Designing a minibinder against a Vibrio tetratricopeptide repeat protein

Target, a tetratricopeptide repeat protein from Vibrio or one domain of it: MNKLFTPILILLLSGCSTHNRDTVFAEKAAEQGDAFASIKKAAEQGYAPEQDALGVMYYKGEGVLKDYKQAVSWYRKAAEQGYASAQNNLGFMYGMGEGVIQDYNQAFSWYRKAAEQGFATAQFNLGVMYGEGQGVLQDNKKALMWFHLARKNGSSDAYSMIKLLVPSMTYTDAQKALDASKICLESGYKKCG

Starting binder, a 63-residue minibinder: MEEIEEKFEKELESMDEDEDTEEAKKLLKRLAKKMKNNDDDDGLKIDDKAFTFLMKIVKALKK

Folding the sequences together gives this model.
């Protein structure tokens, strides 16, 4: 069954197999509840990392019933403090229309703020938005520029996307995107167009 | 999520197998995994439009 209850299960083999699974689920639920209470306390005190984590817990229903509106509320508090992970997560919520009315302009704006802090996931998502023309005029050069930055910041997904995108572009356009990424990076994300 | 991944994986399998389709399959699986395990991937949340964009690129390469 599982490691916590194997000895107990041996002693209680007569018809109690589902009991061990229920007990493991209850212990996992209690651990999630303890984590929720601790994170909520810190989030209420204004700590951005815990506000972001609380948003994730509401998004996934971990230690609390799933609630996308609560997830957005907590992500926004952390995002407004400049916490890049929460800015990315808030951008995602606007892009999907979860807990807020879908709004690609808001998604782009929040992803851009996180991307300009070097947050690789947001740089990847921003590249996708340029590639699809969501909340911004479609532009494969800008998409490739942001994928280069995301790769530089450790995104293997961006590297894969670059390998697929570059062959579909002219050499000149691909080179312009690479050059723009260097300018953007060297300026500390102040000159990214 | 799994329905979207399966749709695009089947579409990729219908194409001539080469290095580009293999790279696309690998990326598709990584993105789908990250969207399923959204809690521990550095806050990564990806719109399913990443899948749409990926397929656009692959189709453009195959023309």
């Amino acid at each position: 069954m599982n490691k916590l209850f194997t000895p107990i299960l041996i002693l209680l083999l007569s018809g109690c197999s589902t009991h061990n699974r229920d007990t493991v689920f209850a212990e996992k639920a209690a651990e999630q509840g303890d984590a929720f209470a601790s994170i909520k306390k810190a989030a209420e005190q204004g700590y951005a990392p815990e506000q972001d984590a609380l948003g994730v817990m509401y998004y996934k229903g971990e230690g609390v019933l799933k609630d996308y509106k609560q997830a957005v509320s907590w992500y926004r508090k952390a995002a407004e403090q400049g916490y890049a992970s929460a800015q990315n997560n808030l951008g995602f919520m606007y892009g999907m229309g979860e807990g807020v009315i879908q709004d690609y302009n808001q998604a782009f704006s929040w992803y851009r703020k996180a991307a300009e802090q070097g947050f690789a996931t947001a740089q990847f998502n921003l590249g996708v938005m340029y590639g699809e023309g969501q909340g911004v005029l479609q532009d494969n050069k800008k998409a490739l520029m942001w994928f280069h930055l995301a790769r530089k910041n450790g995104s293997s997904d961006a590297y894969s996307m670059i390998k697929l995108l570059v062959p579909s572009m002219t050499y000149t356009d691909a080179q312009k995107a690479l050059d723009a990424s260097k300018i953007c990076l060297e300026s500390g994300y102040k000159k990214c167009g | 999520m799994e329905e979207i991944e399966e749709k695009f994986e089947k579409e990729l399998e219908s194409m001539d197998e080469d290095e580009d389709t293999e790279e696309a399959k690998k990326l598709l699986k990584r993105l789908a995994k990250k969207m399923k395990n959204n809690d521990d991937d550095d806050g990564l949340k990806i719109d399913d439009k990443a899948f749409t964009f990926l397929m656009k690129i692959v189709k453009a390469l195959k023309k």

The site lay mostly on target helices, with nonpolar F124, F147, M161 and L164 alongside acidic E132 and D157. The binder met it with helix 2, helix 3 and the loop between them. Every structure and outcome here was predicted by computation, and none was measured.

Each variant was built on the best design so far, called the reference, which changed only where stated. Swaps were always in the binder, and the partners they touched belong to the target.

1. L44Q, K45L and I57T replaced a leucine resting on T121, a lysine against N89 and F92, and an isoleucine against M161, L164 and L165. In silico, they should not appreciably alter affinity. Q44 added F119 and L45 added backbone hydrogen bonds to N88 and N89, while T57 lost M161. Gains and losses may have cancelled.

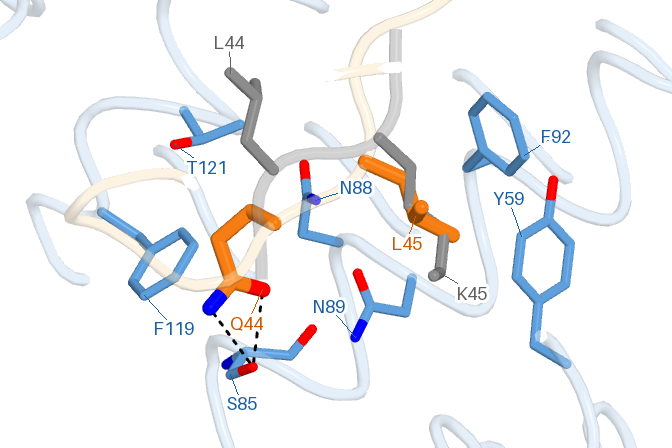
K45L and L44Q near target N89, F92 and T121, with old side chains gray, new ones orange and target residues blue. Each close-up shows one of several predicted models, with close polar atoms joined by dashes; the description keeps to bonds found in a majority of the models.

2. D42E, G43E and D47T altered the loop, where G43's backbone bonded to N88, and F53R replaced a ring lying among G131, E132, F147, M161 and L165. With these swaps, the binder was predicted to bind far worse. No reliable complex emerged. Putting a charge into that largely greasy pocket was a plausible cause.

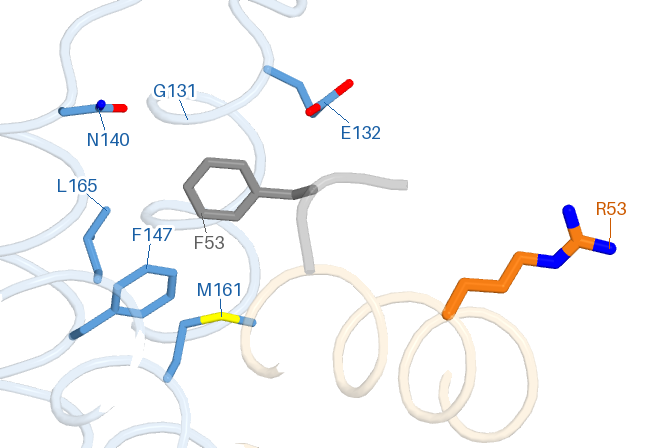
F53R, overlaid on the earlier pose, with target E132, F147 and M161.

3. L31Y, G43L, D47S and K56N changed L31's contact with F124 and D157, the glycine bonded to N88, a marginal aspartate, and K56's salt bridge to E132. Modelled binding was likely to be much poorer. The binder could not be placed with confidence, perhaps because of the lost charge pair or crowding by the larger residues.

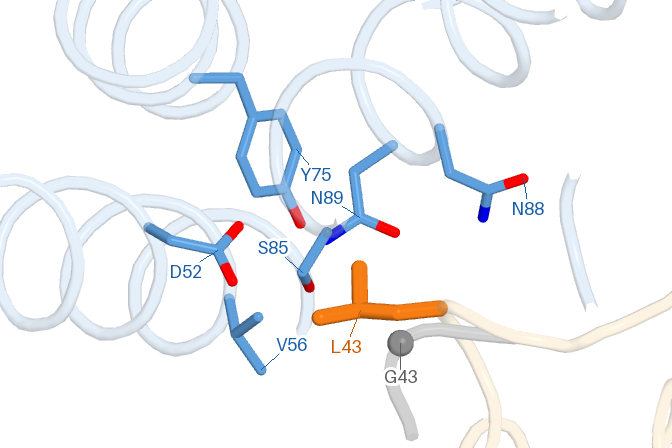
G43L, overlaid on the earlier pose, with target S85, N88 and N89.

4. K45L, K49S and A60K replaced the lysine against N89 and F92, another against Q134, and an alanine with no lasting partner. Placed in the reference, they shifted predicted binding favorably, and this variant became the reference. L45 kept only its backbone bond to N125, S49 hydrogen-bonded to Q134, and binder K60 bonded to the backbone of S168. Those two new polar links may explain the gain.

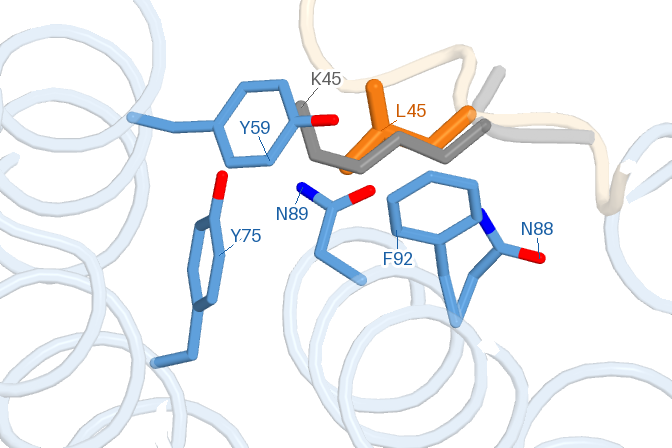
K45L with target Y59, N89 and F92.

5. D20A and L54I changed residues that only brushed L164, K34V removed a salt bridge to D157, and L61Y replaced a leucine against L164, P167 and S168. Computed binding strength seemed far lower than for the reference. With no trustworthy structure, the lost salt bridge and the bulkier tyrosine both remained suspects.

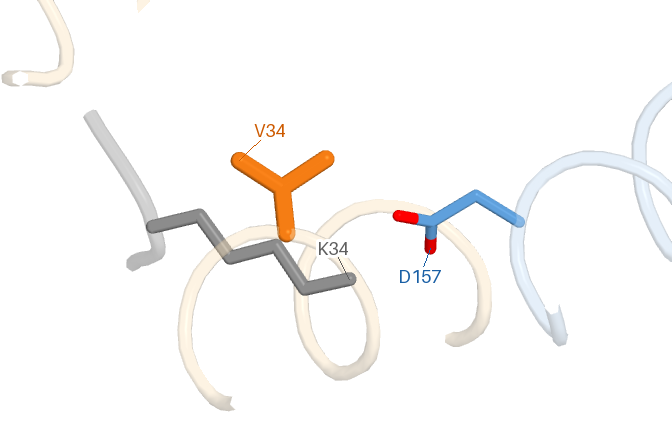
K34V, overlaid on the earlier pose, with target D157.

6. G43D and L44Q changed loop residues by then only loosely engaged, D47P replaced an aspartate on M96, and I57T an isoleucine on L164 and L165. The variant was predicted to engage the target more strongly and became the reference. P47 lay against F92 and N125, Q44 rested on T121, T57 kept both partners, and D43 stayed peripheral. Proline may have stiffened the loop while offering F92 a nonpolar surface, though no variant isolated it.

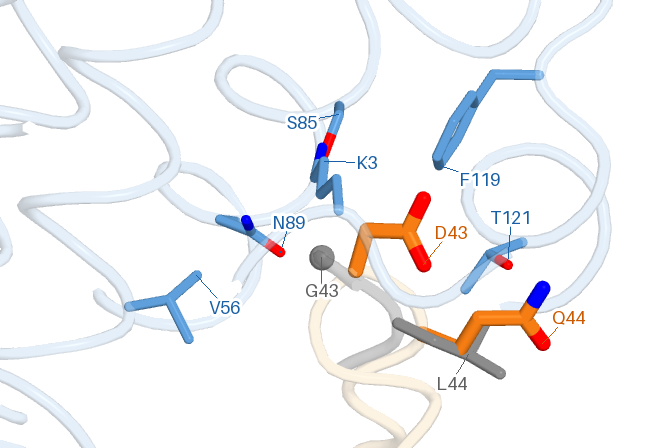
L44Q and G43D with target S85, N89, F119 and T121.

7. D40Y and T52K changed residues with little or no contact, A50I enlarged an alanine against F124 and V128, and F53N replaced the ring in the F147 pocket. In silico, these swaps should lower affinity sharply. No dependable binding mode was found. Asparagine probably underfilled the pocket, and isoleucine may not have fitted the alanine's space.

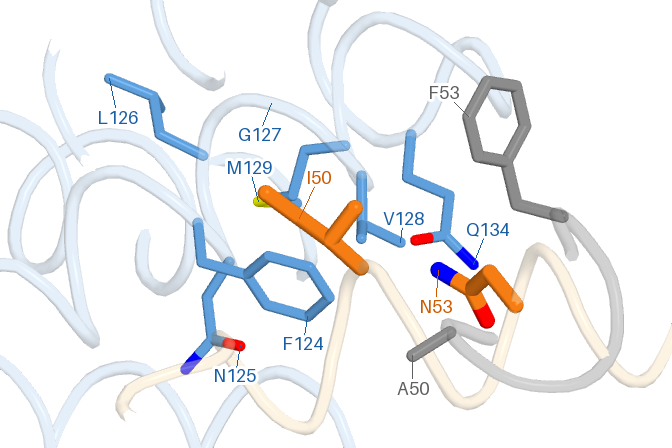
F53N and A50I, overlaid on the earlier pose, with target F124 and V128.

8. D18S changed a residue without steady contacts, D42S an aspartate touching L4 and salt-bridged to target K60, and L54V a leucine grazing M161 and L164. The binder was expected to bind worse. Neither serine found a partner, while V54 settled against M161. Losing the salt bridge this reference made was the likeliest cost.

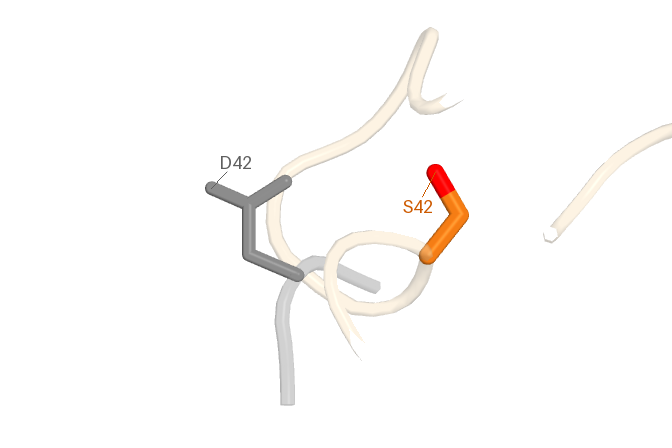
D42S, with the old binder overlaid on the new pose and no target residue near enough to draw.

9. R30N replaced an arginine bonded to S156, D157 and S160, L31I the leucine on F124 and D157, and L61Y the leucine on L164, P167 and S168. Predicted binding was likely to be far poorer. N30 and I31 scarcely reached the target, and Y61 lost L164. Asparagine, short and uncharged, apparently could not sustain the arginine's network, although all three positions lost contact.

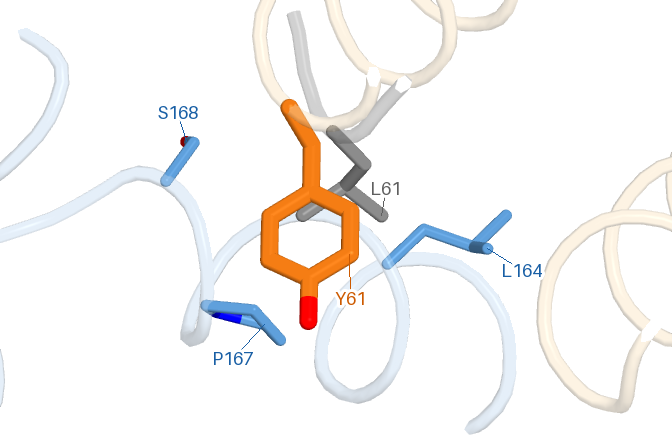
L61Y with target L164, P167 and S168.

10. Q44T, I46Y, K56N and T57Y changed the residues meeting T121, F124, E132 and the L164/L165 pair, respectively. Placed in the reference, they shifted computed binding very unfavorably. The docking became uncertain. Two tyrosines may have overfilled their spaces, and asparagine could not form K56's salt bridge.

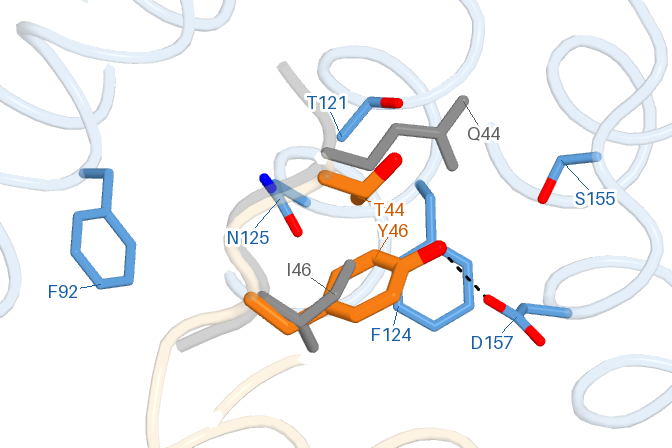
I46Y and Q44T with target F92, T121 and F124.

11. D42L, P47L and A50L put leucine in place of the aspartate paired with target K60, the proline on F92 and N125, and the alanine on F124 and V128. Modelled binding strength seemed much lower than for the reference, and no convincing complex formed. Position 50 may again have lacked room, but the other swaps could also have contributed.

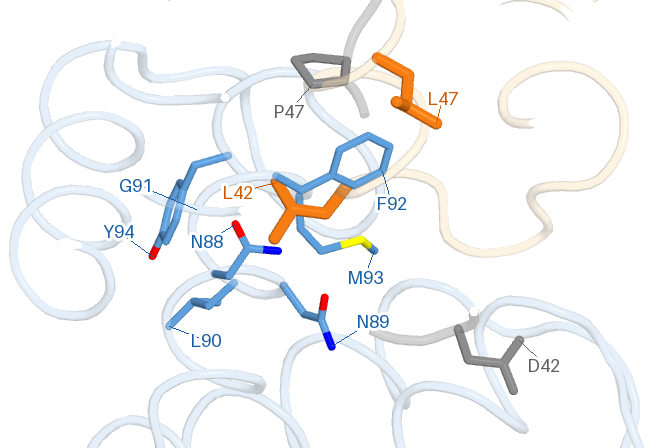
D42L and P47L, overlaid on the earlier pose, with target N89 and F92.

12. D40Y and T52K changed two largely idle residues, while D42L and K56N removed salt bridges to target K60 and E132. The variant was predicted to engage the target far less strongly. K52 formed its own bridge to E132 and L42 met F119, while Y40 and N56 made only glancing contact. The replacement bridge apparently did not make up for the other changes.

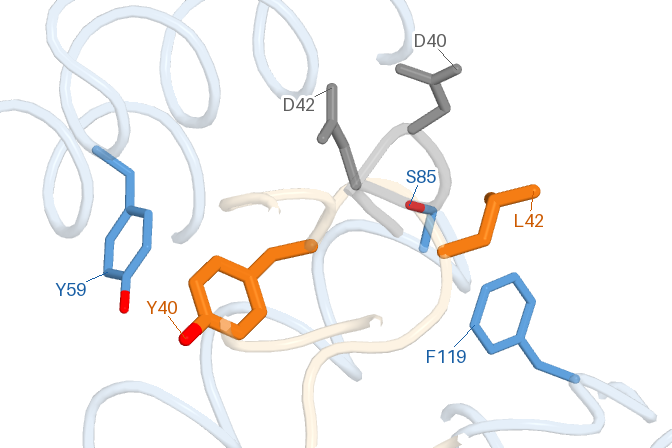
D42L and D40Y, with the old binder overlaid on the new pose, near target Y59, S85 and F119.

13. R30F and K34E replaced both partners of D157, K56Q the partner of E132, and D43Y a residue skimming S85, N89 and F119. In silico, they should greatly lower affinity. No credible arrangement resulted. Three salt bridges were no longer possible, and E34 would probably repel D157.

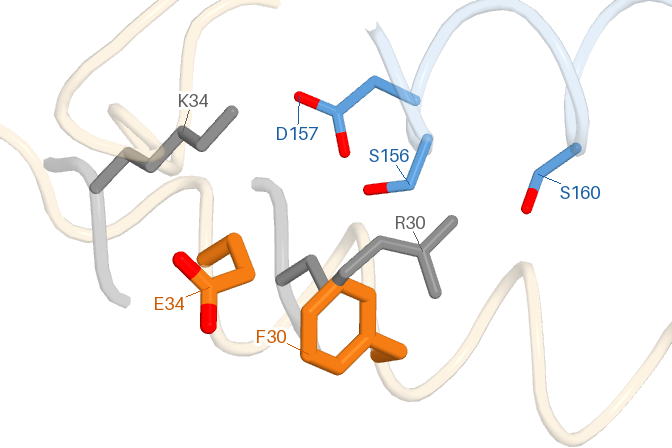
R30F and K34E, overlaid on the earlier pose, with target S156, D157 and S160.

14. R30I, P47Q, F53I and T57Q changed the arginine at D157, the proline on F92, the pocket phenylalanine and the threonine on L164 and L165. The binder was predicted to bind far worse, and its placement was unresolved. Even nonpolar isoleucine may not match the ring's shape, though losing R30 could have sufficed.

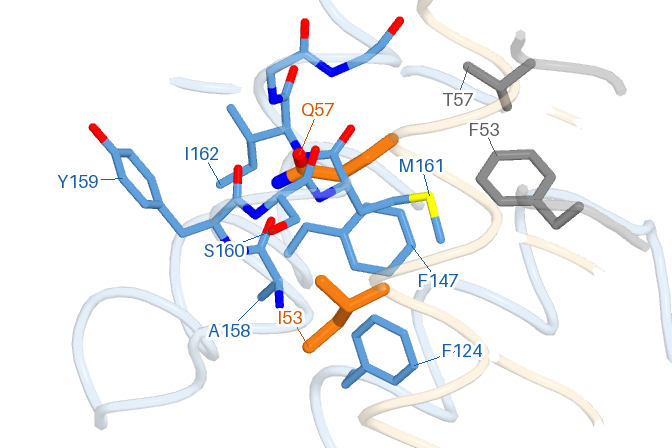
F53I and T57Q, overlaid on the earlier pose, with target F147, M161 and L164.

15. A24R, D39Y and D43I changed residues lightly touching L164, target K60 and the N89 region, respectively, and K60S shortened the binder lysine on S168. Computed binding was likely to be much poorer. No reliable structure showed why, but arginine may have been too large at position 24 and serine too short to reach S168.

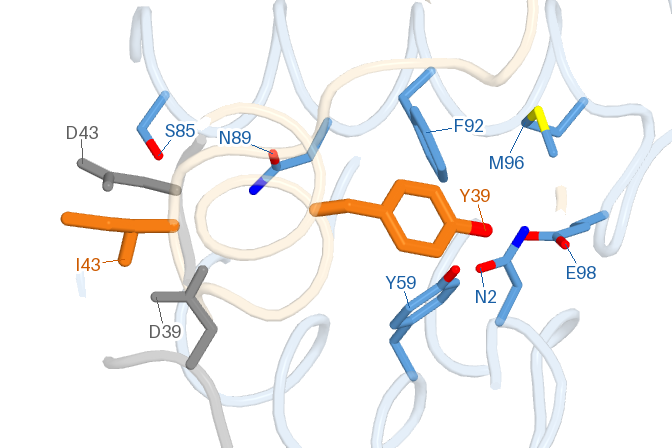
D43I and D39Y with target Y59, N89 and F92.

16. D20Y, T52D and L54V replaced residues with only faint contacts, to L164, E132 and M161/L164 respectively. Placed in the reference, they shifted predicted binding favorably, giving a new reference. Y20 lay against L164 and P167, V54 met M161, D52 stayed marginal, and binder K56 gained a hydrogen bond to the backbone of G131. The tyrosine plausibly helped by covering a nonpolar edge poorly suited to aspartate.

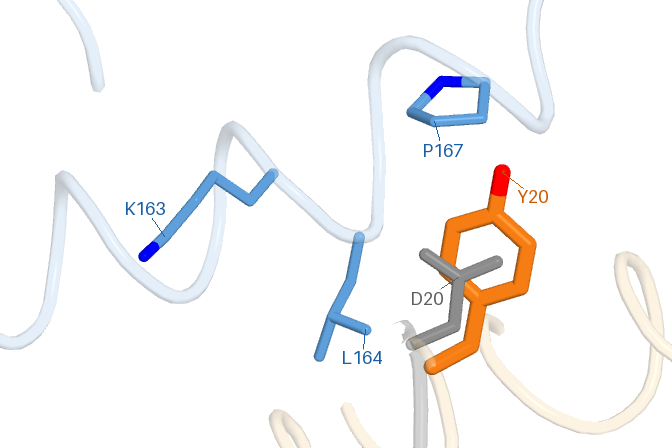
D20Y with target K163, L164 and P167.

17. E22R, D42S, F51L and K59R all changed residues lacking steady contacts, since D42 no longer held its salt bridge. Modelled binding strength seemed higher than for the reference, and the swaps were kept. S42 just brushed target K60, the other three remained unengaged, and binder A50 gained contact with F124. These contacts did little to explain the gain, but D42S may have been harmless here because there was no bridge to lose.

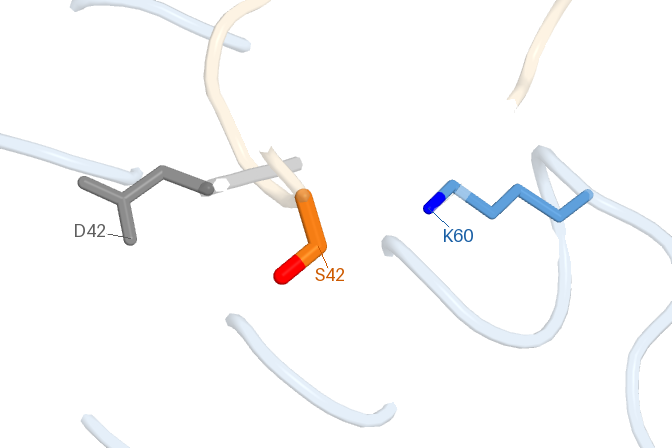
D42S with target K60.

18. Q44L, P47N, S49G and V54L changed residues grazing T121, lying on F92 and N125, bonded to Q134 and touching M161, respectively. The variant was predicted to engage the target about as strongly as the reference, which stayed. N47 hydrogen-bonded to N125 and Q134, and L44 covered F119 and T121. However, G49 lost the serine's bond, L54 loosened from M161, and binder V58 lost L164, so the changes may have balanced.

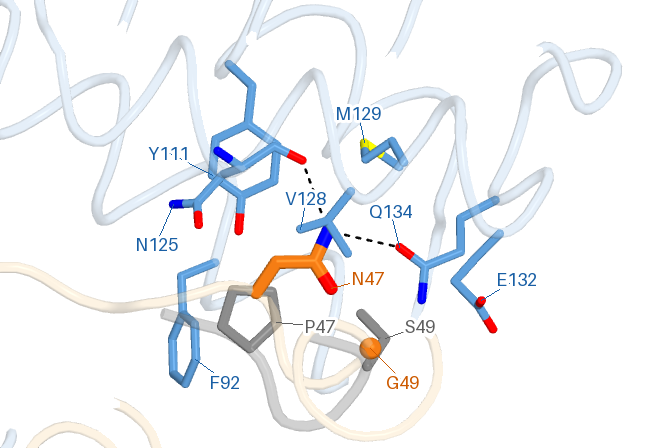
P47N and S49G with target F92, N125 and Q134.

The best design overall was variant 17, which accumulated the swaps of variants 4, 6, 16 and 17. It had a confidently modelled interface and was predicted to bind far better than the start.

Final binder: MEEIEEKFEKELESMDEDEYTREAKKLLKRLAKKMKNNDDDSDQLIPDSALDFVMKTVRKLKK

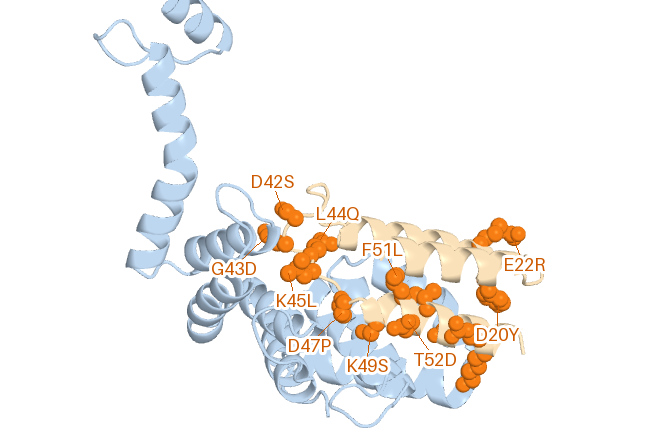
The final complex, with the target pale blue, the binder pale orange and side chains that differ from the start as orange spheres.

Because swaps always came in groups, the lesson for any one position is an inference. The predictions favor a nonpolar core, with binder F53 in the pocket of target F147, M161 and L165, and binder L31, I46 and a small A50 around target F124. They also favor long, positive side chains facing the target's acids: binder R30 and K34 at D157, and K56 at E132.

Around that core, the favored design placed binder Y20 and L61 on target L164 and P167, a compact T57 on L164 and L165, S49 at Q134 and its own K60 at S168. The loop tolerated more, with proline or asparagine at binder position 47 and leucine or glutamine at 44. The predictions argue against replacing F53, removing or reversing those positive charges, or adding bulk at binder positions 50, 57 and 61.